The target is Nuclear receptor-binding factor 2.

Target sequence: MEVSLNRESDSLYVIRLNTDRPSHSTWKLPYPVYQFDYGDITGNGVPEIVVGVIKPTRFDPKPNKRLFIYRIADEAYIRPLWLGSRVAQPLEDFRIVREETPVRIRTMERERSGNFLIAEYIWRGFGLDFKRYLKREVEKREAVRILKH

Starting minibinder: QEKFEKKMDELNQFVKSFSNNPGLSYSRFKFNNFLEDFDEYIEHDSPYTREDIKELIEAIRRQLSQYDEKIIEAFKKLIELMEEYIEELQ

A model of the two together, with the target as the first chain:
Amino acid sequence: MEVSLNRESDSLYVIRLNTDRPSHSTWKLPYPVYQFDYGDITGNGVPEIVVGVIKPTRFDPKPNKRLFIYRIADEAYIRPLWLGSRVAQPLEDFRIVREETPVRIRTMERERSGNFLIAEYIWRGFGLDFKRYLKREVEKREAVRILKH
Amino acid sequence: QEKFEKKMDELNQFVKSFSNNPGLSYSRFKFNNFLEDFDEYIEHDSPYTREDIKELIEAIRRQLSQYDEKIIEAFKKLIELMEEYIEELQ
């Protein structure tokens, strides 16, 4: 089973689930995408799909960066899992730390000063819970280094 | 539907009214995430939207005792709104 993200047009990305079955499970993302990652966030042994999108929401109308998590159901279907993606500070980027147990969502977030922080979140019950700050008030280059480390 | 949007906006404003109380920050954070999740589920509107919202309701119920009493009432109203939405999907 393999998952891909393809830009189908100027205004459309599509997540595709490629399986052994004759299945065309897809998910349309009609917004800009800035990141694509994966990991077993729920700890059930099946990796989730994580997509960074740029869009407004009803409750935050600016076209800010969002983090959407999708699950693979029945080895055949892509379904939403967690789209309530606001984190502690405005999100800039993220990485799934899948080499750890439990798997962590590492975020780079903008501070009011114009510097950045790095934080980690975990899946607890249902949804993301804040776990810790790795670093606060660092310049962008250092923040990116810590995010990727 | 405009009625669901208005009710979601009212819940959002109610919880936002506690923004000056740092003791409620965790409860507000979780409420905001669940409210946004519901709104995005509606927008996505997959063949599994009804089932996904039901799972969201059950997730909230399992976690409800963790939240401050003022925010628990907002969560209960959010559940009622989600249930109302599912019934209208018929």
């Amino acid at each position: 089973m393999e998952v891909s993200l393809n830009r189908e047009s100027d205004s459309l990305y599509v997540i595709r689930l490629n399986t052994d079955r004759p299945s065309h499970s897809t998910w349309k993302l009609p917004y800009p995408v800035y990141q694509f990652d994966y990991g077993d966030i729920t700890g059930n042994g099946v990796p989730e799909i994580v997509v960074g999108v740029i869009k407004p929401t009803r409750f935050d109308p600016k076209p800010n960066k969002r983090l959407f998590i999708y699950r693979i159901a029945d080895e055949a279907y892509i379904r939403p899992l967690w789209l309530g993606s606001r984190v502690a500070q405005p999100l800039e980027d993220f990485r799934i730390v899948r080499e750890e147990t439990p798997v962590r969502i590492r975020t780079m977030e903008r501070e009011r000063s114009g510097n950045f922080l790095i934080a980690e979140y975990i899946w607890r019950g249902f949804g993301l819970d804040f776990k810790r700050y790795l670093k606060r008030e660092v310049e962008k280059r250092e923040a990116v280094r810590i995010l990727k480390h | 539907q405009e009625k669901f949007e208005k009710k979601m906006d009212e819940l959002n404003q109610f919880v936002k009214s506690f923004s000056n109380n740092p003791g409620l920050s965790y409860s507000r954070f979780k409420f905001n995430n669940f409210l946004e999740d519901f709104d995005e589920y509606i927008e996505h509107d997959s063949p599994y939207t009804r089932e996904d919202i039901k799972e969201l309701i059950e997730a909230i119920r399992r976690q409800l005792s963790q939240y401050d009493e003022k925010i628990i009432e907002a969560f209960k109203k959010l559940i009622e709104l989600m249930e109302e939405y599912i019934e209208e999907l018929q």

Every structure and outcome here is a computer prediction, not a laboratory measurement.

The first trial made the substitutions E5R, D9P and L35Y. The binder's Glu5 had formed a salt bridge with target Arg58, Asp9 had grazed that loop, and Leu35 had rested on target Phe59. Predicted binding seemed weaker than for the parent, the starting design. Arg5 now faced a like charge, and the binder shifted. Repulsion and a proline within the first helix could both have contributed.

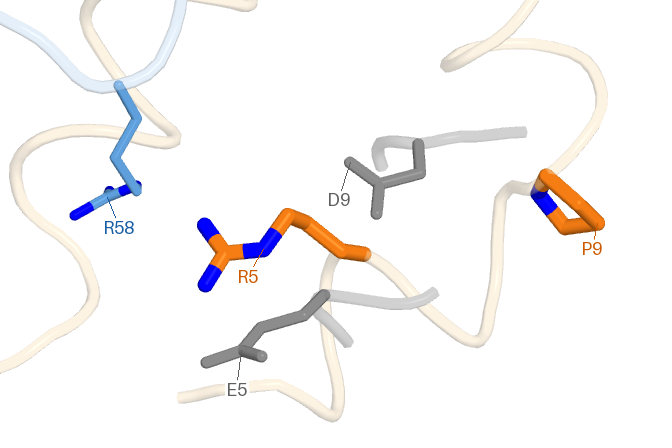
E5R and D9P near target Arg58, with the old binder laid onto the new pose, old side chains gray, new ones orange and target residues blue. Only one of the repeated predictions is pictured each time, with dashes for its possible hydrogen bonds; only those that persist from model to model count as bonds in the text.

Next came E36L, D37Y and D52Q. Binder Glu36 had engaged target Thr57, Gly84 and Arg86, Asp37 the backbone of target Leu83, and Asp52 target Arg79. Together, the substitutions sharply reduced predicted binding. Leu36 and Tyr37 still lay against the target, but the salt bridges to both arginines and the hydrogen bond to Leu83 were gone. Packing apparently could not replace them.

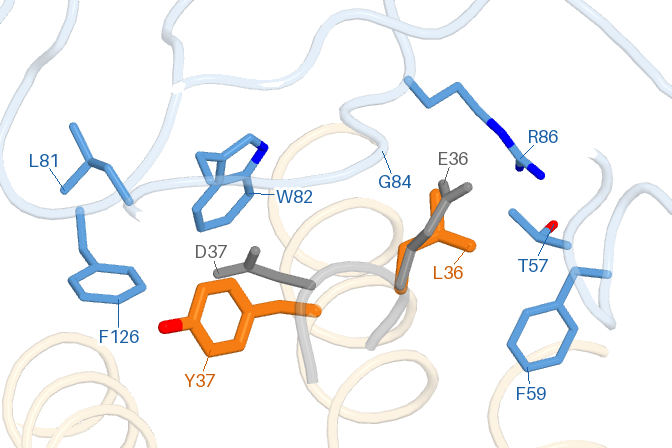
E36L and D37Y with target Thr57, Trp82, Arg86 and Phe126.

E5D, E36V and A59V changed binder residues that had met target Arg58, Arg86 and Phe126, respectively. The variant was predicted to bind far less strongly than the parent. Asp5 and Val59 kept their partners, whereas Val36 touched only target Gly84, making its lost polar contacts the likeliest cause.

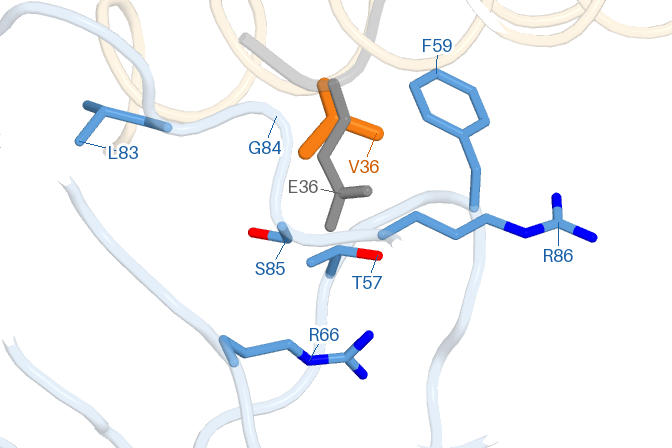
E36V among target Thr57, Gly84 and Arg86.

D37N, D52N and Q66E followed. Binder Asp37 had hydrogen-bonded to the backbone of target Leu83, Asp52 had paired with target Arg79, and Gln66 had lacked a regular partner. Predicted affinity rose, and this variant became the parent. Asn37 kept the backbone bond and added packing against target Trp82, Asn52 hydrogen-bonded to Arg79, and Glu66 formed a salt bridge with target Arg124. Adding contacts while keeping old partners probably helped, though no single substitution can take the credit.

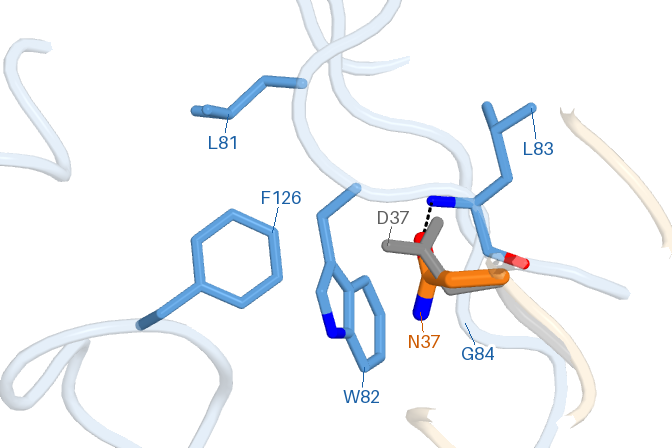
D37N beside target Trp82, Leu83 and Gly84.

The next trial combined K30N, N33Y and S46Y. Binder Lys30 had paired with target Asp129, Asn33 had met target Trp82 and the Arg86 backbone, and Ser46 had touched target Trp27. Against the parent, modelled binding was judged far worse. The salt bridge and backbone bond disappeared, Tyr46 found no lasting contact, and the binder moved. Tyrosine may have been too bulky at position 33.

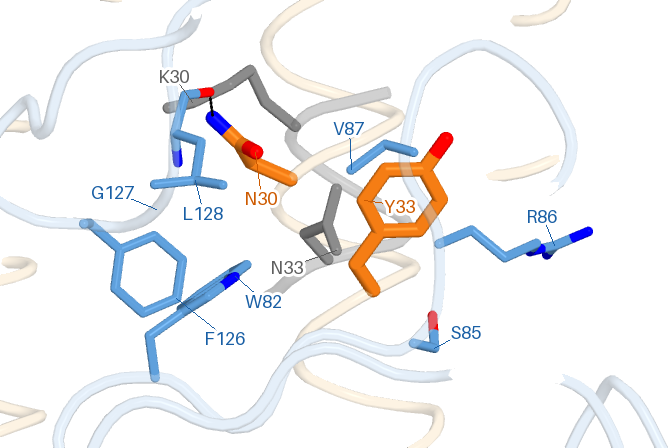
N33Y and K30N with target Trp82, Arg86, Gly127 and Leu128.

Before K6R, F29S and Y48F, binder Lys6 had no consistent partner, Phe29 lay on target Val87, and Tyr48 on target Ala73, Tyr77 and Arg79. Predicted binding seemed about level with the parent, which was kept. Ser29 lost its contact, while Phe48 retained Tyr77 and Arg79. Neither the ring at 29 nor the hydroxyl at 48 looked essential.

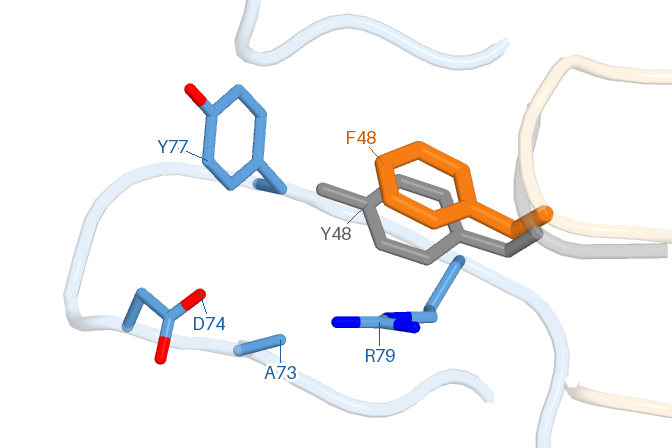
Y48F near target Ala73, Tyr77 and Arg79.

E36Y, E55A and Q63L replaced polar residues. Binder Glu36 had bonded to target Ser85 and Arg86, Glu55 to target Arg71 and Arg79, and Gln63 to the target backbone at Arg124 and Phe126. The effect was to reduce predicted binding. Tyr36 hydrogen-bonded to Arg86 and Ala55 touched Phe126, but these contacts probably did not repay the lost salt bridges and backbone bonds.

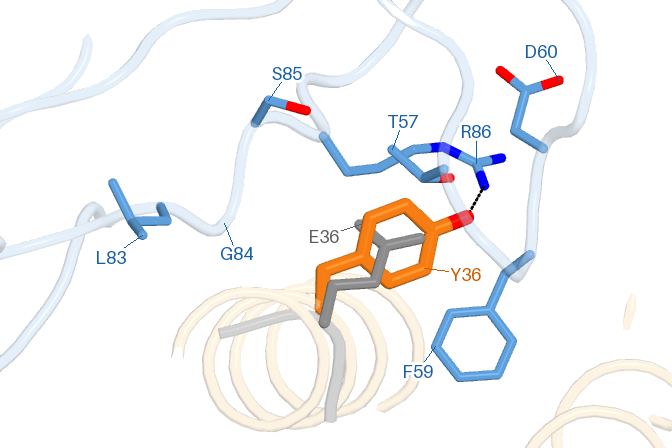
E36Y with target Phe59, Gly84, Ser85 and Arg86.

Then came E5D, F34Y and E40Y. Binder Glu5 had paired with target Arg58, Phe34 had skimmed target Phe126, and Glu40 had paired with target Lys55. The variant was expected to bind less strongly than the parent. Asp5 kept its salt bridge and both tyrosines packed against the target, but Tyr40 offered Lys55 no opposite charge, a plausible reason for the decline.

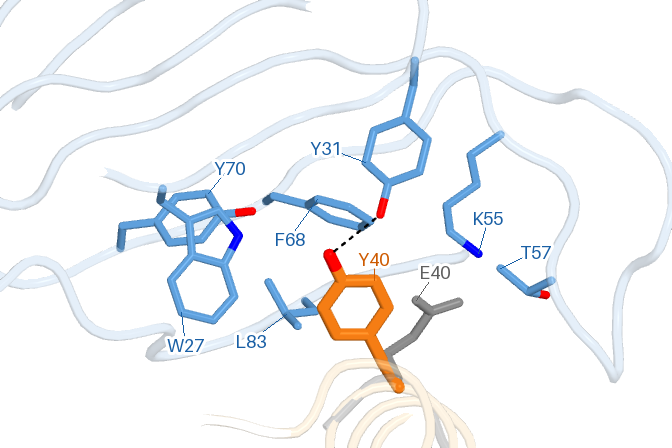
E40Y among target Lys55, Phe68 and Leu83.

K6E, N12H and D39E altered the binder's unengaged Lys6, along with Asn12 and Asp39, which both leaned on target Phe59. Computed affinity stayed roughly level, and the parent remained. His12 and Glu39 preserved the earlier packing, suggesting that this target loop accepts some variety in its neighbours.

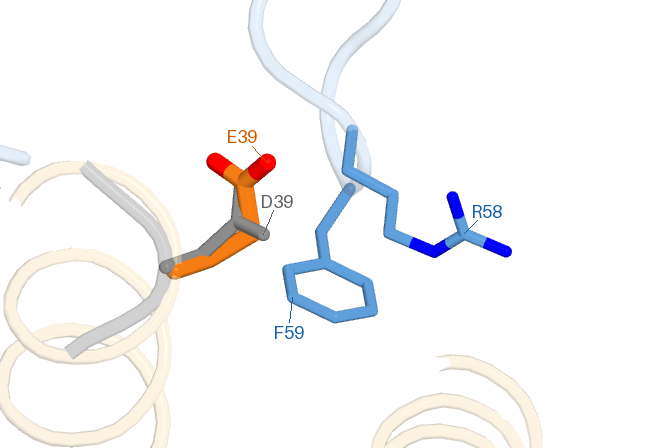
D39E beside target Arg58 and Phe59.

The next substitutions were N33Q, L35I and Y48F, at binder positions touching target Trp82, Phe59 and the patch around Tyr77, respectively. Predicted binding was judged about equivalent, so they were not carried forward. Gln33 stayed on Trp82 and moved its hydrogen bond from the target backbone at Arg86 to Leu128. Ile35 and Phe48 kept most of the packing, so similar side chains seemingly did similar work.

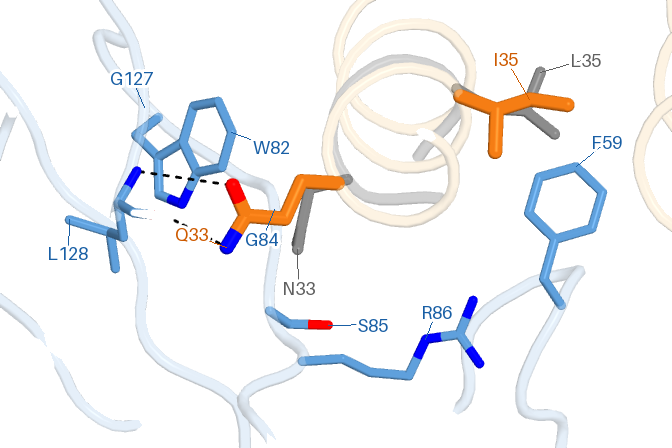
N33Q and L35I with target Phe59, Trp82, Arg86 and Leu128.

E43P, N52H and E55N changed the partners of basic target residues: binder Glu43 had met Lys55, Asn52 had met Arg79, and Glu55 both Arg71 and Arg79. Predicted binding seemed far weaker than the parent's. The variant could not be placed reliably on the target, so no new contacts explain the result. Proline may have distorted the second helix, and removing two acids may have weakened attraction.

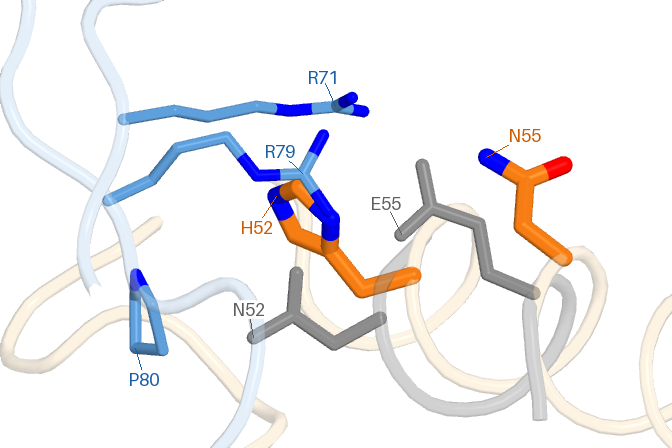
N52H and E55N near target Arg71, Arg79 and Pro80, with the variant laid onto the parent's pose.

H44E was tried alongside the reversions N52D and E66Q. Binder His44 had hydrogen-bonded to target Tyr31 and Asn52 to target Arg79, while Glu66 had paired with target Arg124. The combination lowered predicted binding. Asp52 regained its salt bridge to Arg79, but Glu44 and Gln66 had no stable partners, hinting that one or both of those lost contacts mattered.

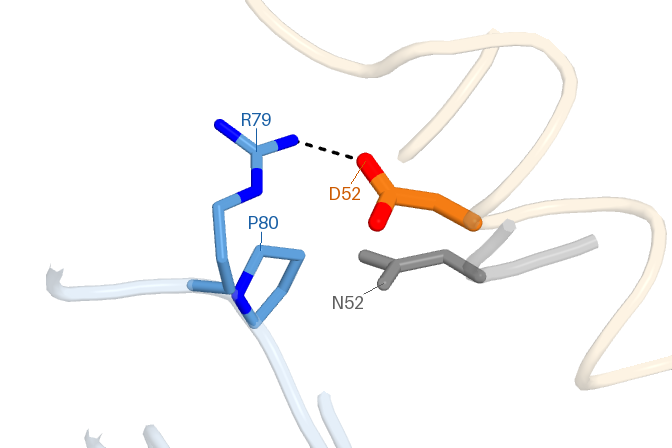
N52D beside target Arg79 and Pro80.

D9N, K30R and F34I came next. Binder Asp9 and Lys30 had formed salt bridges with target Arg58 and Asp129, respectively, and Phe34 had brushed target Phe126. The variant was predicted to bind much less strongly than the parent. Asn9 lost its bridge and binder Asn37 came off target Trp82, yet Arg30 kept its bridge and Ile34 packed against Phe126. The contacts do not fully explain so large a drop.

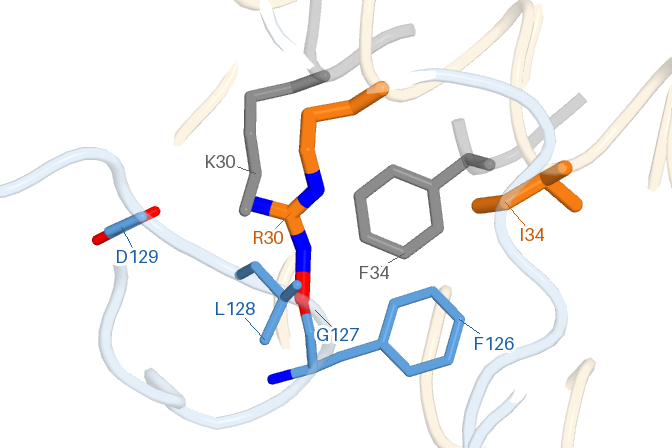
K30R and F34I along target Phe126 to Asp129.

E36Q, E40F and E55Q removed binder acids that had paired with target Arg86, Lys55, and Arg71 plus Arg79, respectively. Predicted affinity fell relative to the parent. Gln36 hydrogen-bonded to target Thr57, Gln55 did so to Arg79, and Phe40 packed broadly. Because glutamine is close to glutamate in shape, lost charge is a reasonable suspect, although the new ring could also have contributed.

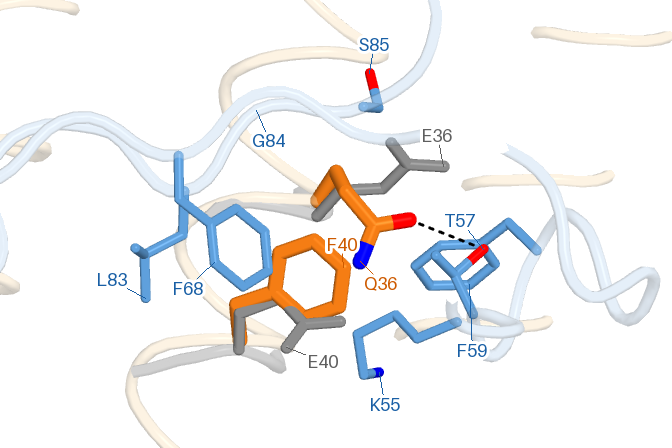
E36Q and E40F with target Lys55, Thr57, Phe68 and Leu83.

Before F29Y, D39L and Q63H, binder Phe29 touched target Val87, Asp39 lay against target Arg58 and Phe59, and Gln63 bonded to the target backbone at Arg124 and Phe126. Modelled binding was judged comparable, and the parent stayed. Tyr29 added a hydrogen bond to the backbone of target Leu128, Leu39 kept the packing, and His63 made only glancing contact. The changes may have cancelled out, or each mattered little.

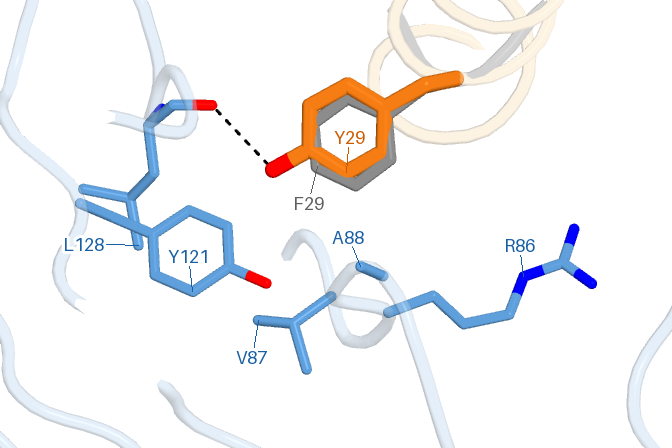
F29Y near target Val87, Tyr121 and Leu128.

K6R, F29N and L35F revisited the binder's unpartnered Lys6, its Phe29 on target Val87 and its Leu35 on target Phe59. Predicted binding seemed lower than the parent's. Arg6 and Asn29 made no lasting contact, while Phe35 stayed on Phe59. Since Arg6 and a small polar residue at 29 had been tolerated earlier, suspicion fell on the larger ring at 35, though asparagine itself could not be excluded.

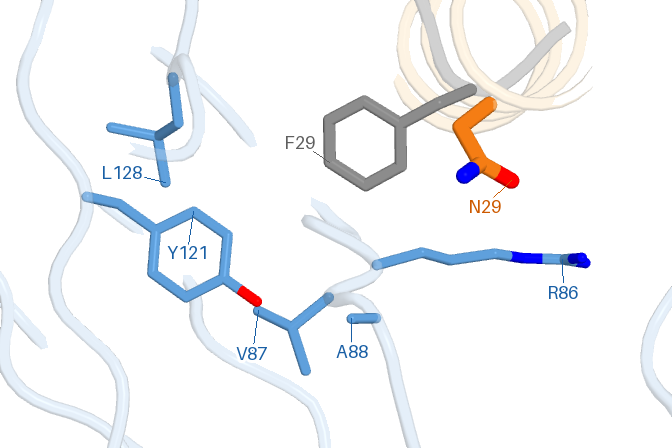
F29N near target Arg86, Val87 and Tyr121.

Another trial brought together E5F, E36D and L56S. Binder Glu5 had paired with target Arg58, Glu36 had bonded to target Ser85 and Arg86, and Leu56 had rested on target Phe126. Predicted affinity rose, and the substitutions were kept. Phe5 lay against Arg58 without a salt bridge. Asp36 retained both polar contacts and added packing on target Gly84, while Ser56 scarcely reached Phe126, which binder Tyr41 now touched. A shorter acid may have fitted better, and a smaller residue at 56 may have allowed repacking, but the effects were not separated.

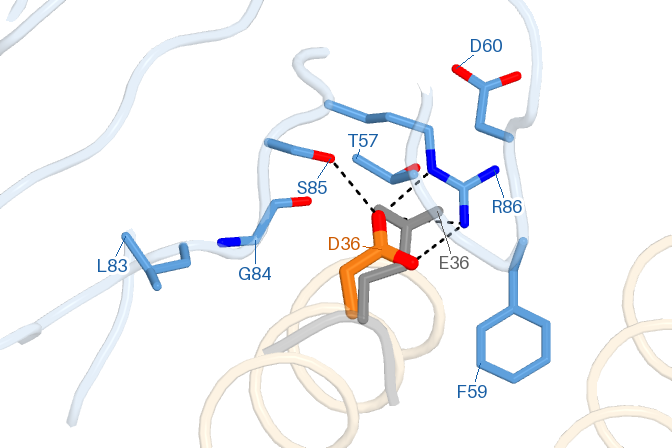
E36D among target Gly84, Ser85 and Arg86.

This last variant was the best overall. Carrying E5F, E36D, D37N, D52N, L56S and Q66E, it was predicted to bind far better than the starting design, with a confidently modelled interface.

Final sequence: QEKFFKKMDELNQFVKSFSNNPGLSYSRFKFNNFLDNFDEYIEHDSPYTRENIKESIEAIRRQLSEYDEKIIEAFKKLIELMEEYIEELQ

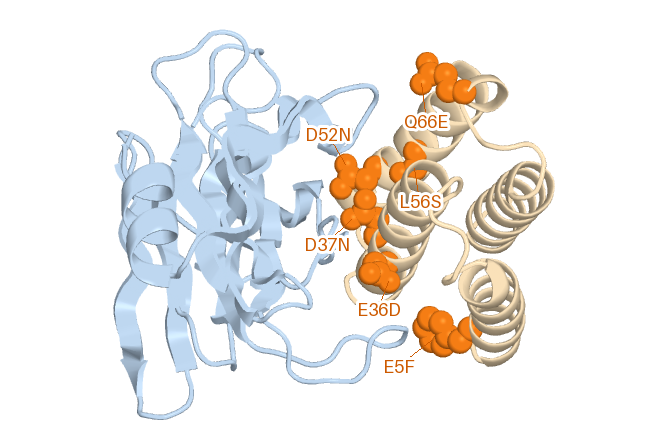
The final complex, with the target pale blue, the binder pale orange and side chains that differ from the start as orange spheres.

The predictions favor a binder whose second helix brings polar side chains to the target's stretch from Trp82 to Arg86: an acid at binder position 36, aspartate in the best design, flanked by amides at 33 and 37 that pack on Trp82 and hydrogen-bond to the target backbone. They also favor glutamates at 40 and 66, facing target Lys55 and Arg124, and keeping binder Lys30 and Glu55. Target Phe59 appears suited to an aliphatic residue at 35, while target Phe126 was covered by binder Tyr41 and the third helix, including Ala59. Binder positions 29 and 39 seem more forgiving.

The predictions argue against neutral residues at 36, aromatic rings at 33, 35, 37 or 40, a positive charge at 5 facing target Arg58, and prolines within helices. Because substitutions always came in groups, each of these preferences remains an inference.